A tryptophan on a β-strand, with glutamates close by, was the landmark of this site on the Activator of Hsp90 ATPase homologue 1/2-like C-terminal domain-containing protein from Bacillales. The structures and binding effects described here, however plausible, were all computed rather than measured.

Target sequence: MSRKCDCDTVESAFRKRVDGGMNNLTKFQINRPAQEVFEAFVDPEKIGNFWFSSSSARWEEGKSIMLFYDIYNAEVGITVHEIEVNKRIVFQWAGEENTVTITLNELDKATTIIEVNEEGFQENDPALLQKMIDNKEGWVYVLSCLKGYLEHGINTLREGLVK

Starting minibinder, 89 residues: QKNLTKKQRKEKKKVDKQKKKRRKEFHKEKGKIKRLKKKAEKLLKKLEKQWDADPDNDDLLRQVVRARRRVRSLEAQKTQLVRPAAGGL

Modelled complex:
């Protein structure tokens, strides 16, 4: 009887120690200035064109904001940890330890790369794969709707998903 | 041409029925989470009151910690239900 996989056991332990958490990173090019991209998220009058129906208030650093989804008569809270105007938003969803970082990198006066990084998925979560897939799908969908809204004035794309 | 219109109306009804089913399932799950969260919050409030009256009781503290974790877990379940749907219908 030989002890096989000793190196596999060490490699598995090393990977667990190094990861510390997993992330979803989603990037889009939006052919608009960073100011317009930023305002689309933080302005209660704008967010409903591509995402939630509205916000309880303008997003501000240190505030808890309620996001409303009227068609389902539902809401979800966020806590806004950081705002750097036209550059960066950091928030957490209510009840979750994951952190969402929105970063706006303006390539020129008419072009922005938006990056959405959701961090803190735990490798030992039995629902890890499903959560990461669902959340990534959601971010790709929302950013697609944002692009249509800002570049073309189309606010009906968020209605198109059929599950 | 009218035959094409009738076919399109039939397909639209099928899609609309699917959307209604999803909304019904969403509200059922939302209601379940709301009920469970209300029960968990009630238990937490009871345990915190008991612990305030007996603050050196380690067993009560452990029960309070578990109840707080349960409430946070149910809040996270609500978040996971709502945030993906927000990009949908």
């Amino acid at each position: 009887m030989s002890r096989k996989c000793d190196c596999d056991t060490v490699e598995s332990a090393f990977r667990k120690r190094v990861d510390g958490g997993m992330n979803n990173l989603t990037k889009f090019q939006i052919n608009r200035p960073a100011q317009e991209v930023f305002e689309a998220f933080v302005d209660p009058e704008k967010i409903g064109n591509f995402w939630f129906s509205s916000s309880s208030a303008r997003w501000e650093e240190g505030k808890s904001i309620m996001l409303f989804y009227d068609i389902y008569n539902a809401e979800v809270g966020i806590t806004v940890h950081e705002i750097e105007v036209n550059k960066r938003i950091v928030f957490q969803w209510a009840g979750e330890e994951n952190t969402v970082t929105i970063t706006l990198n303006e390539l020129d006066k008419a072009t922005t790369i938006i990056e959405v990084n959701e961090e803190g998925f735990q490798e030992n979560d039995p629902a890890l794969l499903q959560k990461m897939i669902d959340n990534k799908e959601g971010w790709v969908y929302v950013l697609s709707c944002l692009k249509g809204y800002l570049e073309h004035g189309i606010n009906t794309l968020r209605e198109g998903l059929v599950k | 041409q009218k035959n094409l219109t009738k076919k399109q109306r039939k397909e639209k009804k099928k899609v609309d029925k699917q959307k209604k089913k999803r909304r019904k399932e969403f509200h059922k799950e939302k209601g379940k989470i709301k009920r469970l969260k209300k029960k968990a919050e009630k238990l937490l409030k009871k345990l915190e009151k008991q612990w305030d009256a007996d603050p050196d009781n380690d067993d009560l503290l452990r029960q309070v910690v578990r109840a707080r974790r349960r409430v946070r877990s149910l809040e996270a379940q609500k978040t996971q239900l709502v945030r993906p749907a927000a990009g949908g219908l």

The binder had two helices and a C-terminal tail. Its first helix lay against target Ile71 through Ala74 and reached target Lys163. From its second helix, Thr79 and Arg83 met the landmark, target Trp93, and Arg83 formed salt bridges with target Glu96 and Glu118. All replacements were made in the binder, each set on the running best.

The first design combined Arg22Tyr, Ala86Trp and Gly88Ile. Arg22 had rested against target Lys163, while both tail residues grazed target Tyr69. Predicted binding was far weaker, and no reliable pose emerged. Two bulky additions may have crowded the tail, but there were no contacts to confirm this.

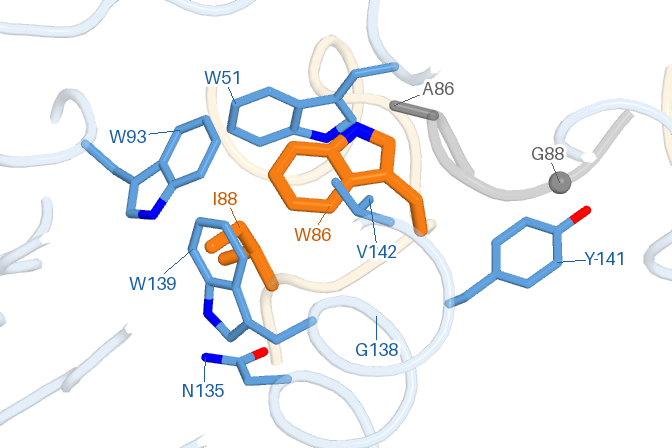
Ala86Trp and Gly88Ile overlaid on the earlier pose near target Trp51, Trp139 and Tyr141, with old side chains gray, new ones orange and target residues blue. Only one of the repeated predictions is pictured each time, with dashes for its possible hydrogen bonds; some don't hold up in repeat predictions, and the text doesn't count them.

The next design carried Gln18Pro, Ala86Leu and Gly88Asp. Gln18 had brushed target Val162 and Lys163, and the tail pair target Tyr69. The set was predicted to be severely damaging, and the binder could not be placed with confidence. Proline, which lacks a backbone NH, may have disrupted the first helix, although its effect was not isolated.

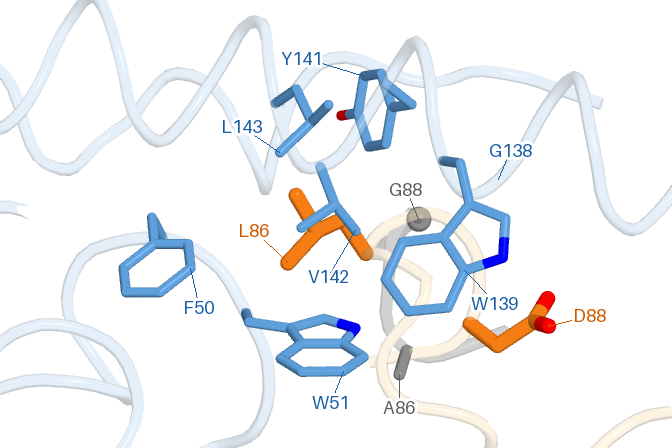
Ala86Leu and Gly88Asp overlaid on the earlier pose near target Trp51, Trp139 and Tyr141.

Gln18Tyr and Ala86Glu again altered light contacts with the target's C-terminus and Tyr69. Predicted affinity decreased sharply. With no trustworthy pose the cause remained open, though a carboxylate would plausibly be costly to bury among the target's aromatic rings.

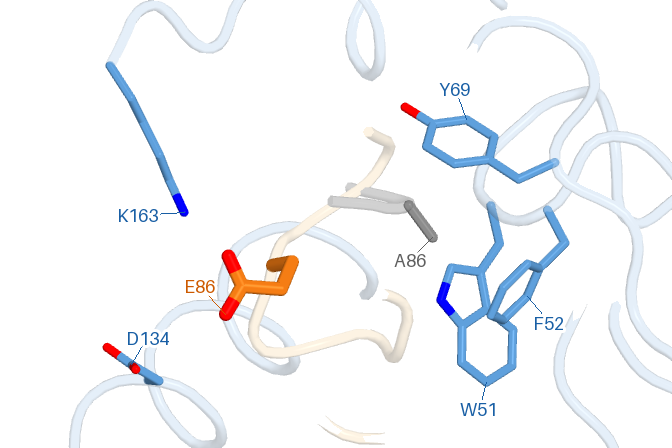
Ala86Glu overlaid on the earlier pose near target Trp51, Phe52 and Tyr69.

Lys30Ile came with Gly87Asp and Gly88Trp. Lys30 had touched target Ala74 and hydrogen-bonded to the backbone of target Asn73; the glycines had skimmed target Tyr141, Leu161 and Tyr69. The replacements were predicted to be tolerated, with no real gain, and were not kept. Ile30 lost the hydrogen bond, but Trp88 met target Lys163 and bonded through its backbone to target Tyr72, while binder Lys34 paired with target Glu75. Gains and losses may have cancelled.

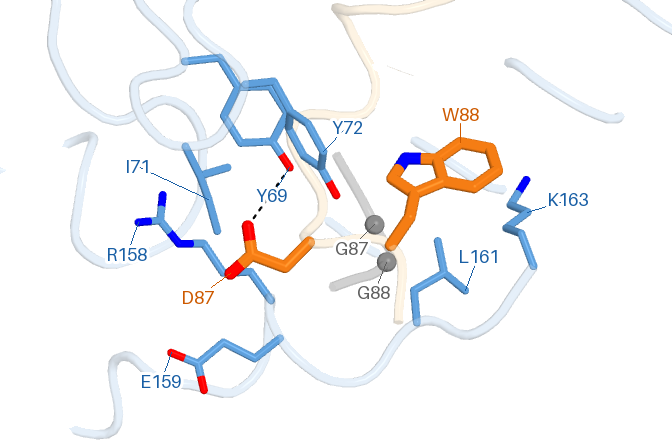
Gly87Asp and Gly88Trp near target Tyr72, Leu161 and Lys163, with the old binder overlaid on the new pose.

Lys30Tyr and Ala86Val changed the same lysine beside target Asn73 and Ala74, and the alanine near target Tyr69. This pair was predicted to boost binding and became the running best. Tyr30 lay against target Ala74 and hydrogen-bonded to the backbone of target Glu75, while Val86 nestled against target Trp51, Phe52 and Tyr69. Compact, nonpolar valine probably suited this aromatic patch better than the larger or charged residues tried earlier, though either replacement could have supplied the gain.

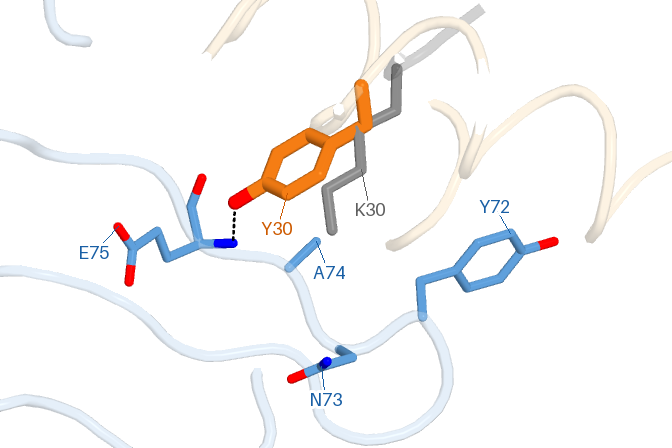
Lys30Tyr beside target Asn73, Ala74 and Glu75.

His27Trp, Lys34Tyr and Leu89Tyr followed. His27 had contacted target Tyr72 and hydrogen-bonded to its backbone, Lys34 had just reached target Glu75, and Leu89 had leaned on target Asp134. The combination was computed to be highly unfavorable. Trp27 made only glancing contact, Tyr34 stayed marginal, and Tyr89 moved to target Leu161 and Lys163. Losing the histidine's hydrogen bond may have contributed.

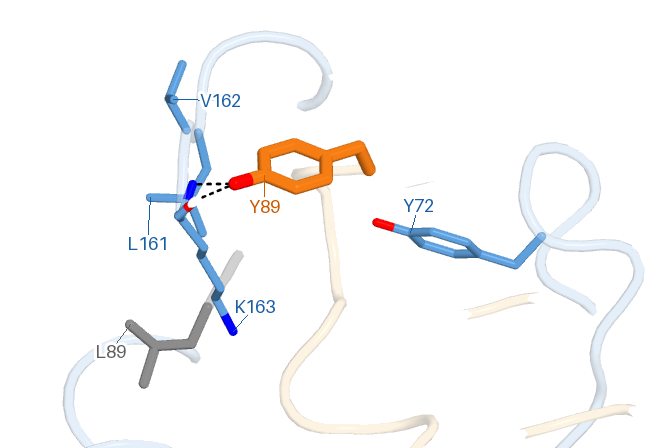
Leu89Tyr near target Leu161 and Lys163, with the old binder overlaid on the new pose.

Another design introduced Lys19Tyr, Arg22Gln and Ala85Lys, at residues that had touched target Val162, Lys163 and Tyr72, respectively. Predicted binding was weaker. Tyr19 kept its contact, but Gln22 retained only a hydrogen bond to the backbone of target Lys163. Lys85 left target Tyr72 and bonded through its backbone to target Tyr69, which binder Val86 no longer covered. Reduced packing was a plausible cause.

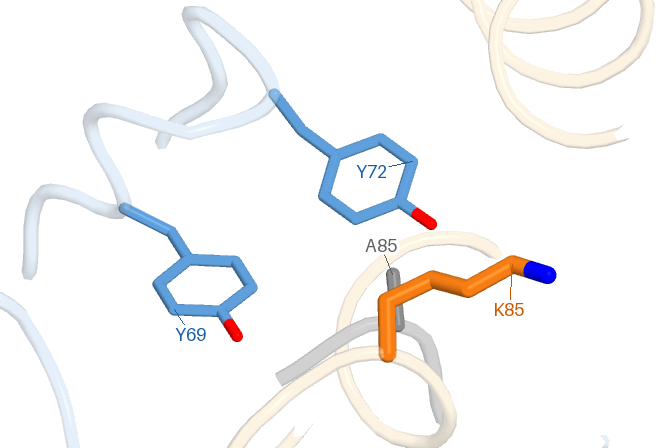
Ala85Lys beside target Tyr69 and Tyr72.

Arg83Phe and Leu89Tyr replaced the arginine at target Trp93, Glu96 and Glu118 and the leucine at target Asp134. Together they were predicted to diminish binding. The pose shifted, with Phe83 settling among target Trp51, Trp93, Asn135 and Trp139 and Tyr89 making only faint contacts. The added aromatic packing apparently could not repay the lost salt bridges and looser tail.

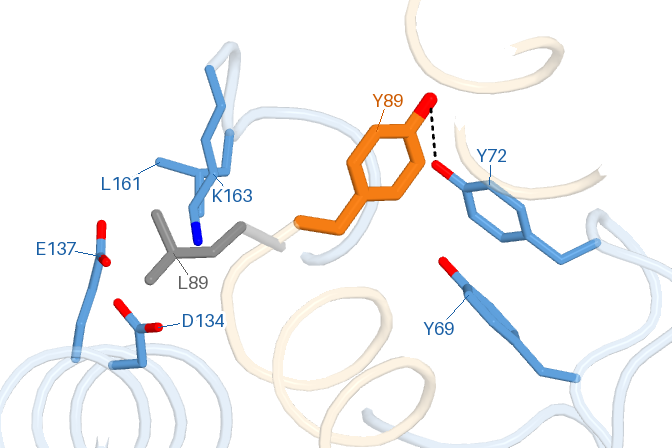
Leu89Tyr among target Tyr69, Tyr72, Asp134 and Leu161.

Next came Arg23Ile and Lys78Trp. Arg23 had lain against target Tyr72, and Lys78 had formed a salt bridge with target Glu75. Predicted affinity decreased. Ile23 preserved its contact, while Trp78 reached target Val76 and the backbone of target Glu75. The binder's own Glu75 came away from target Gly95, suggesting that the large ring disturbed the seating of the second helix.

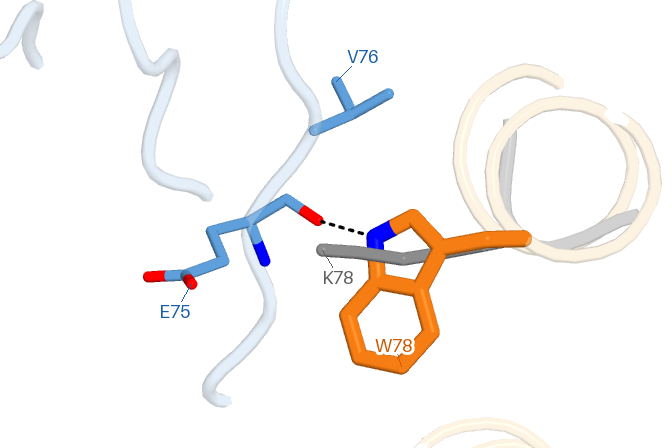
Lys78Trp beside target Glu75 and Val76.

Thr79Arg, Arg83Lys and Ala85Met were tried together. Thr79 had fitted against target Val76, Trp93 and Glu96 and hydrogen-bonded to the backbone of target Ala94; Arg83 had bridged the two glutamates, and Ala85 had touched target Tyr72. The design was computed to be unfavorable. Arg79 paired with target Glu96 but lost the backbone bond, Lys83 turned to target Asn135, and Met85 kept the alanine's partner. Positive charge alone seemed unable to reproduce the original geometry.

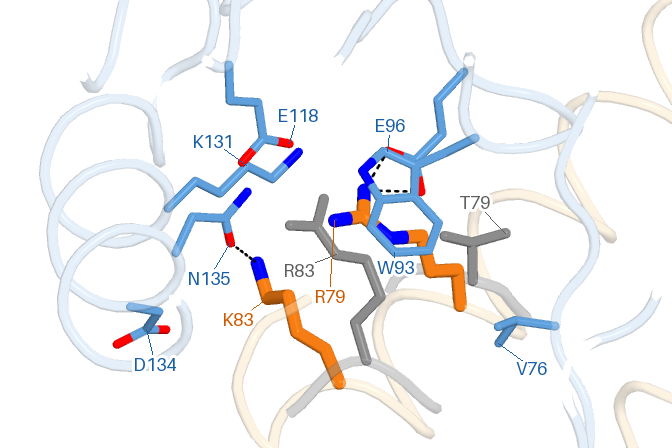
Thr79Arg and Arg83Lys near target Trp93, Glu96, Glu118 and Asn135.

Phe26Asn and Glu75Phe altered both helices. Phe26 had covered target Tyr72 and Ala74, and binder Glu75 had rested on target Ala94 and Gly95. Predicted binding was much weaker, with no dependable pose. Removing the ring at position 26 may have cost nonpolar contact, but the two replacements could not be separated.

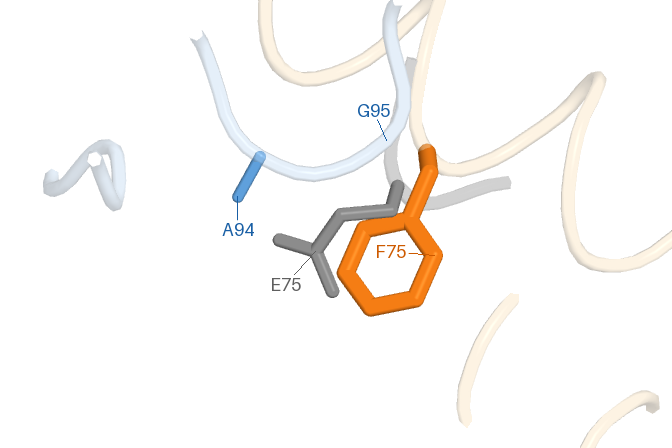
Binder Glu75Phe beside target Ala94 and Gly95.

In the design with Arg23Leu, His27Gln and Pro84Asn, the first two positions had contacted target Tyr72, whereas Pro84 had no consistent partner. Predicted affinity increased, and all three joined the running best. Leu23 maintained the packing and Gln27 the hydrogen bond to the target backbone. Asn84 met target Asp134 and bonded through its backbone to target Lys163, while binder Leu89 gained a backbone pairing with target Leu161. Removing proline may have let the tail settle, outweighing the loss of binder Lys78's salt bridge.

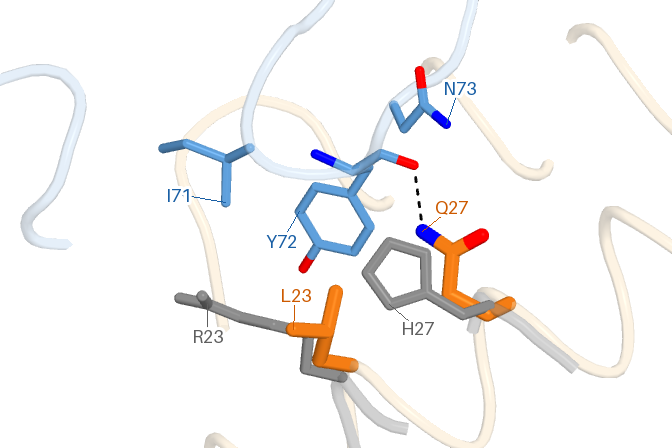
His27Gln and Arg23Leu beside target Ile71, Tyr72 and Asn73.

Trp51Tyr, Val65Arg and Thr79Asp were then combined. Binder Trp51 and Val65 had made no lasting target contact, while Thr79 had sat against target Val76, Trp93 and Glu96. The set was predicted to diminish binding greatly. Asp79 retained packing only with target Val76, lost the bond to target Ala94 and lay near target Glu97. Charge repulsion probably contributed, although Arg65 might also have unsettled the binder.

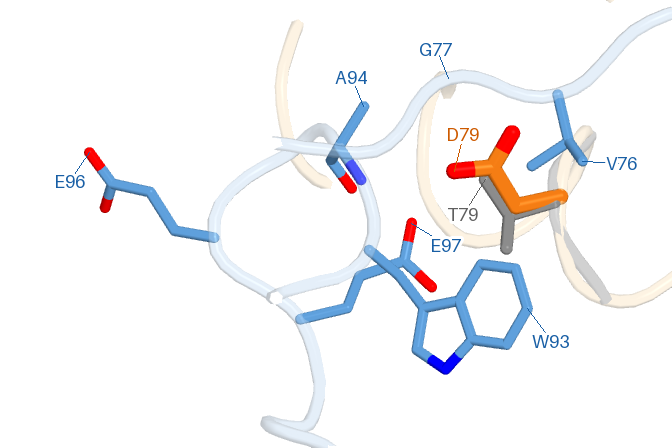
Thr79Asp near target Val76, Trp93 and Glu97.

Trp51Tyr reappeared with Leu61Ala, both at binder positions without steady target contact. Predicted binding was essentially unchanged, and the running best stood. Neither new residue engaged the target, which suggested that Trp51Tyr had not driven the preceding loss.

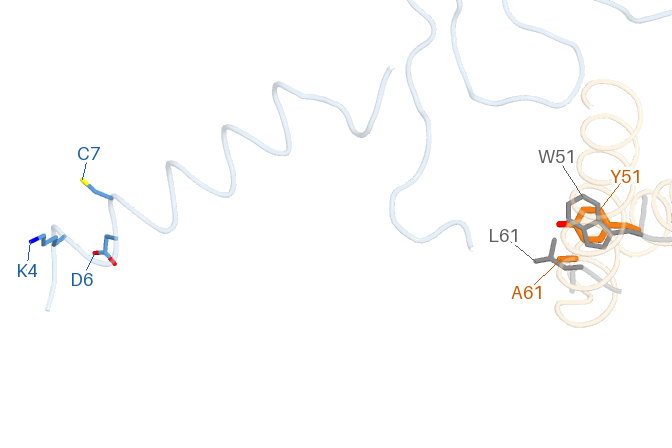
Binder Leu61Ala and Trp51Tyr, with target Lys4, Asp6 and Cys7.

Val65Arg was also tried with Thr79Tyr and Val86Ala. Val65 had lain outside the interface, Thr79 against target Trp93, and Val86 against the aromatic patch. This design was computed to be strongly unfavorable. In a shifted pose, Tyr79 lost target Trp93 and the hydrogen bond to target Ala94, and Ala86 no longer reached target Trp51. Poor fit at both positions was a likely reason, with Arg65 again a possible contributor.

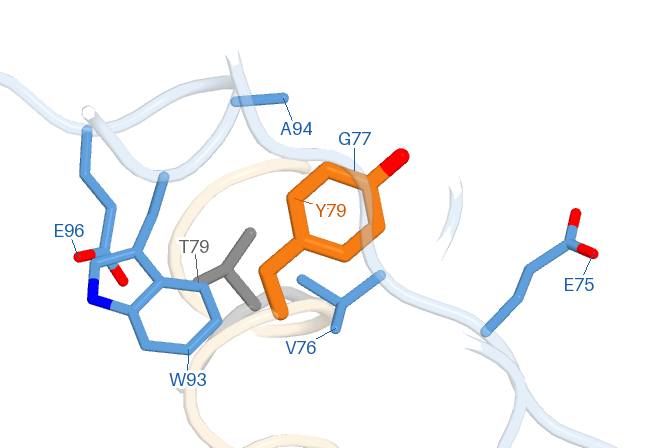
Thr79Tyr near target Val76, Trp93 and Ala94.

The best design overall carried Arg23Leu, His27Gln, Lys30Tyr, Pro84Asn and Ala86Val. Its interface was modelled with confidence, and its predicted binding was far stronger than that of the start.

Final sequence: QKNLTKKQRKEKKKVDKQKKKRLKEFQKEYGKIKRLKKKAEKLLKKLEKQWDADPDNDDLLRQVVRARRRVRSLEAQKTQLVRNAVGGL

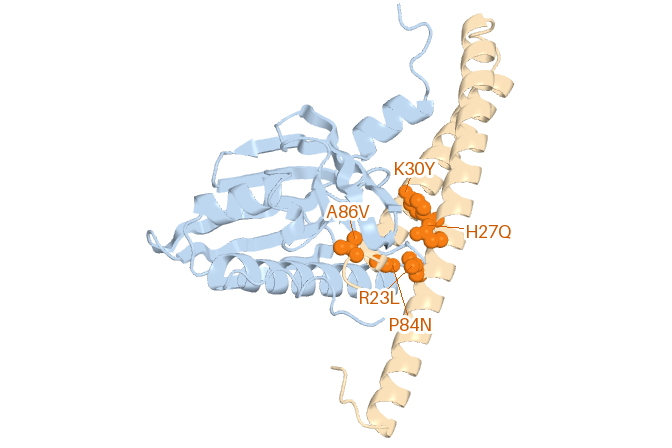
The final complex, with the target pale blue, the binder pale orange and the side chains that differ from the start as orange spheres.

Around target Trp93, the predictions favored a small hydrogen-bonding threonine at binder position 79 and an arginine at 83 that reached both target Glu96 and Glu118. Along target Tyr72 through Glu75, they favored nonpolar packing from binder Leu23 and Phe26, with Gln27 and Tyr30 hydrogen-bonding to the target backbone. Toward the tail, they preferred asparagine to proline at 84, a compact valine at 86 against the aromatic patch, and leucine at 89, with binder Gly87 and Gly88 supplying backbone hydrogen bonds.

Because replacements always came in groups, these preferences remained inferences. The predictions disfavored designs with charge or bulk at binder positions 79 or 86, tryptophan at 27 or 78, tyrosine at 89, proline within the first helix, or the loss of Phe26 or Arg83.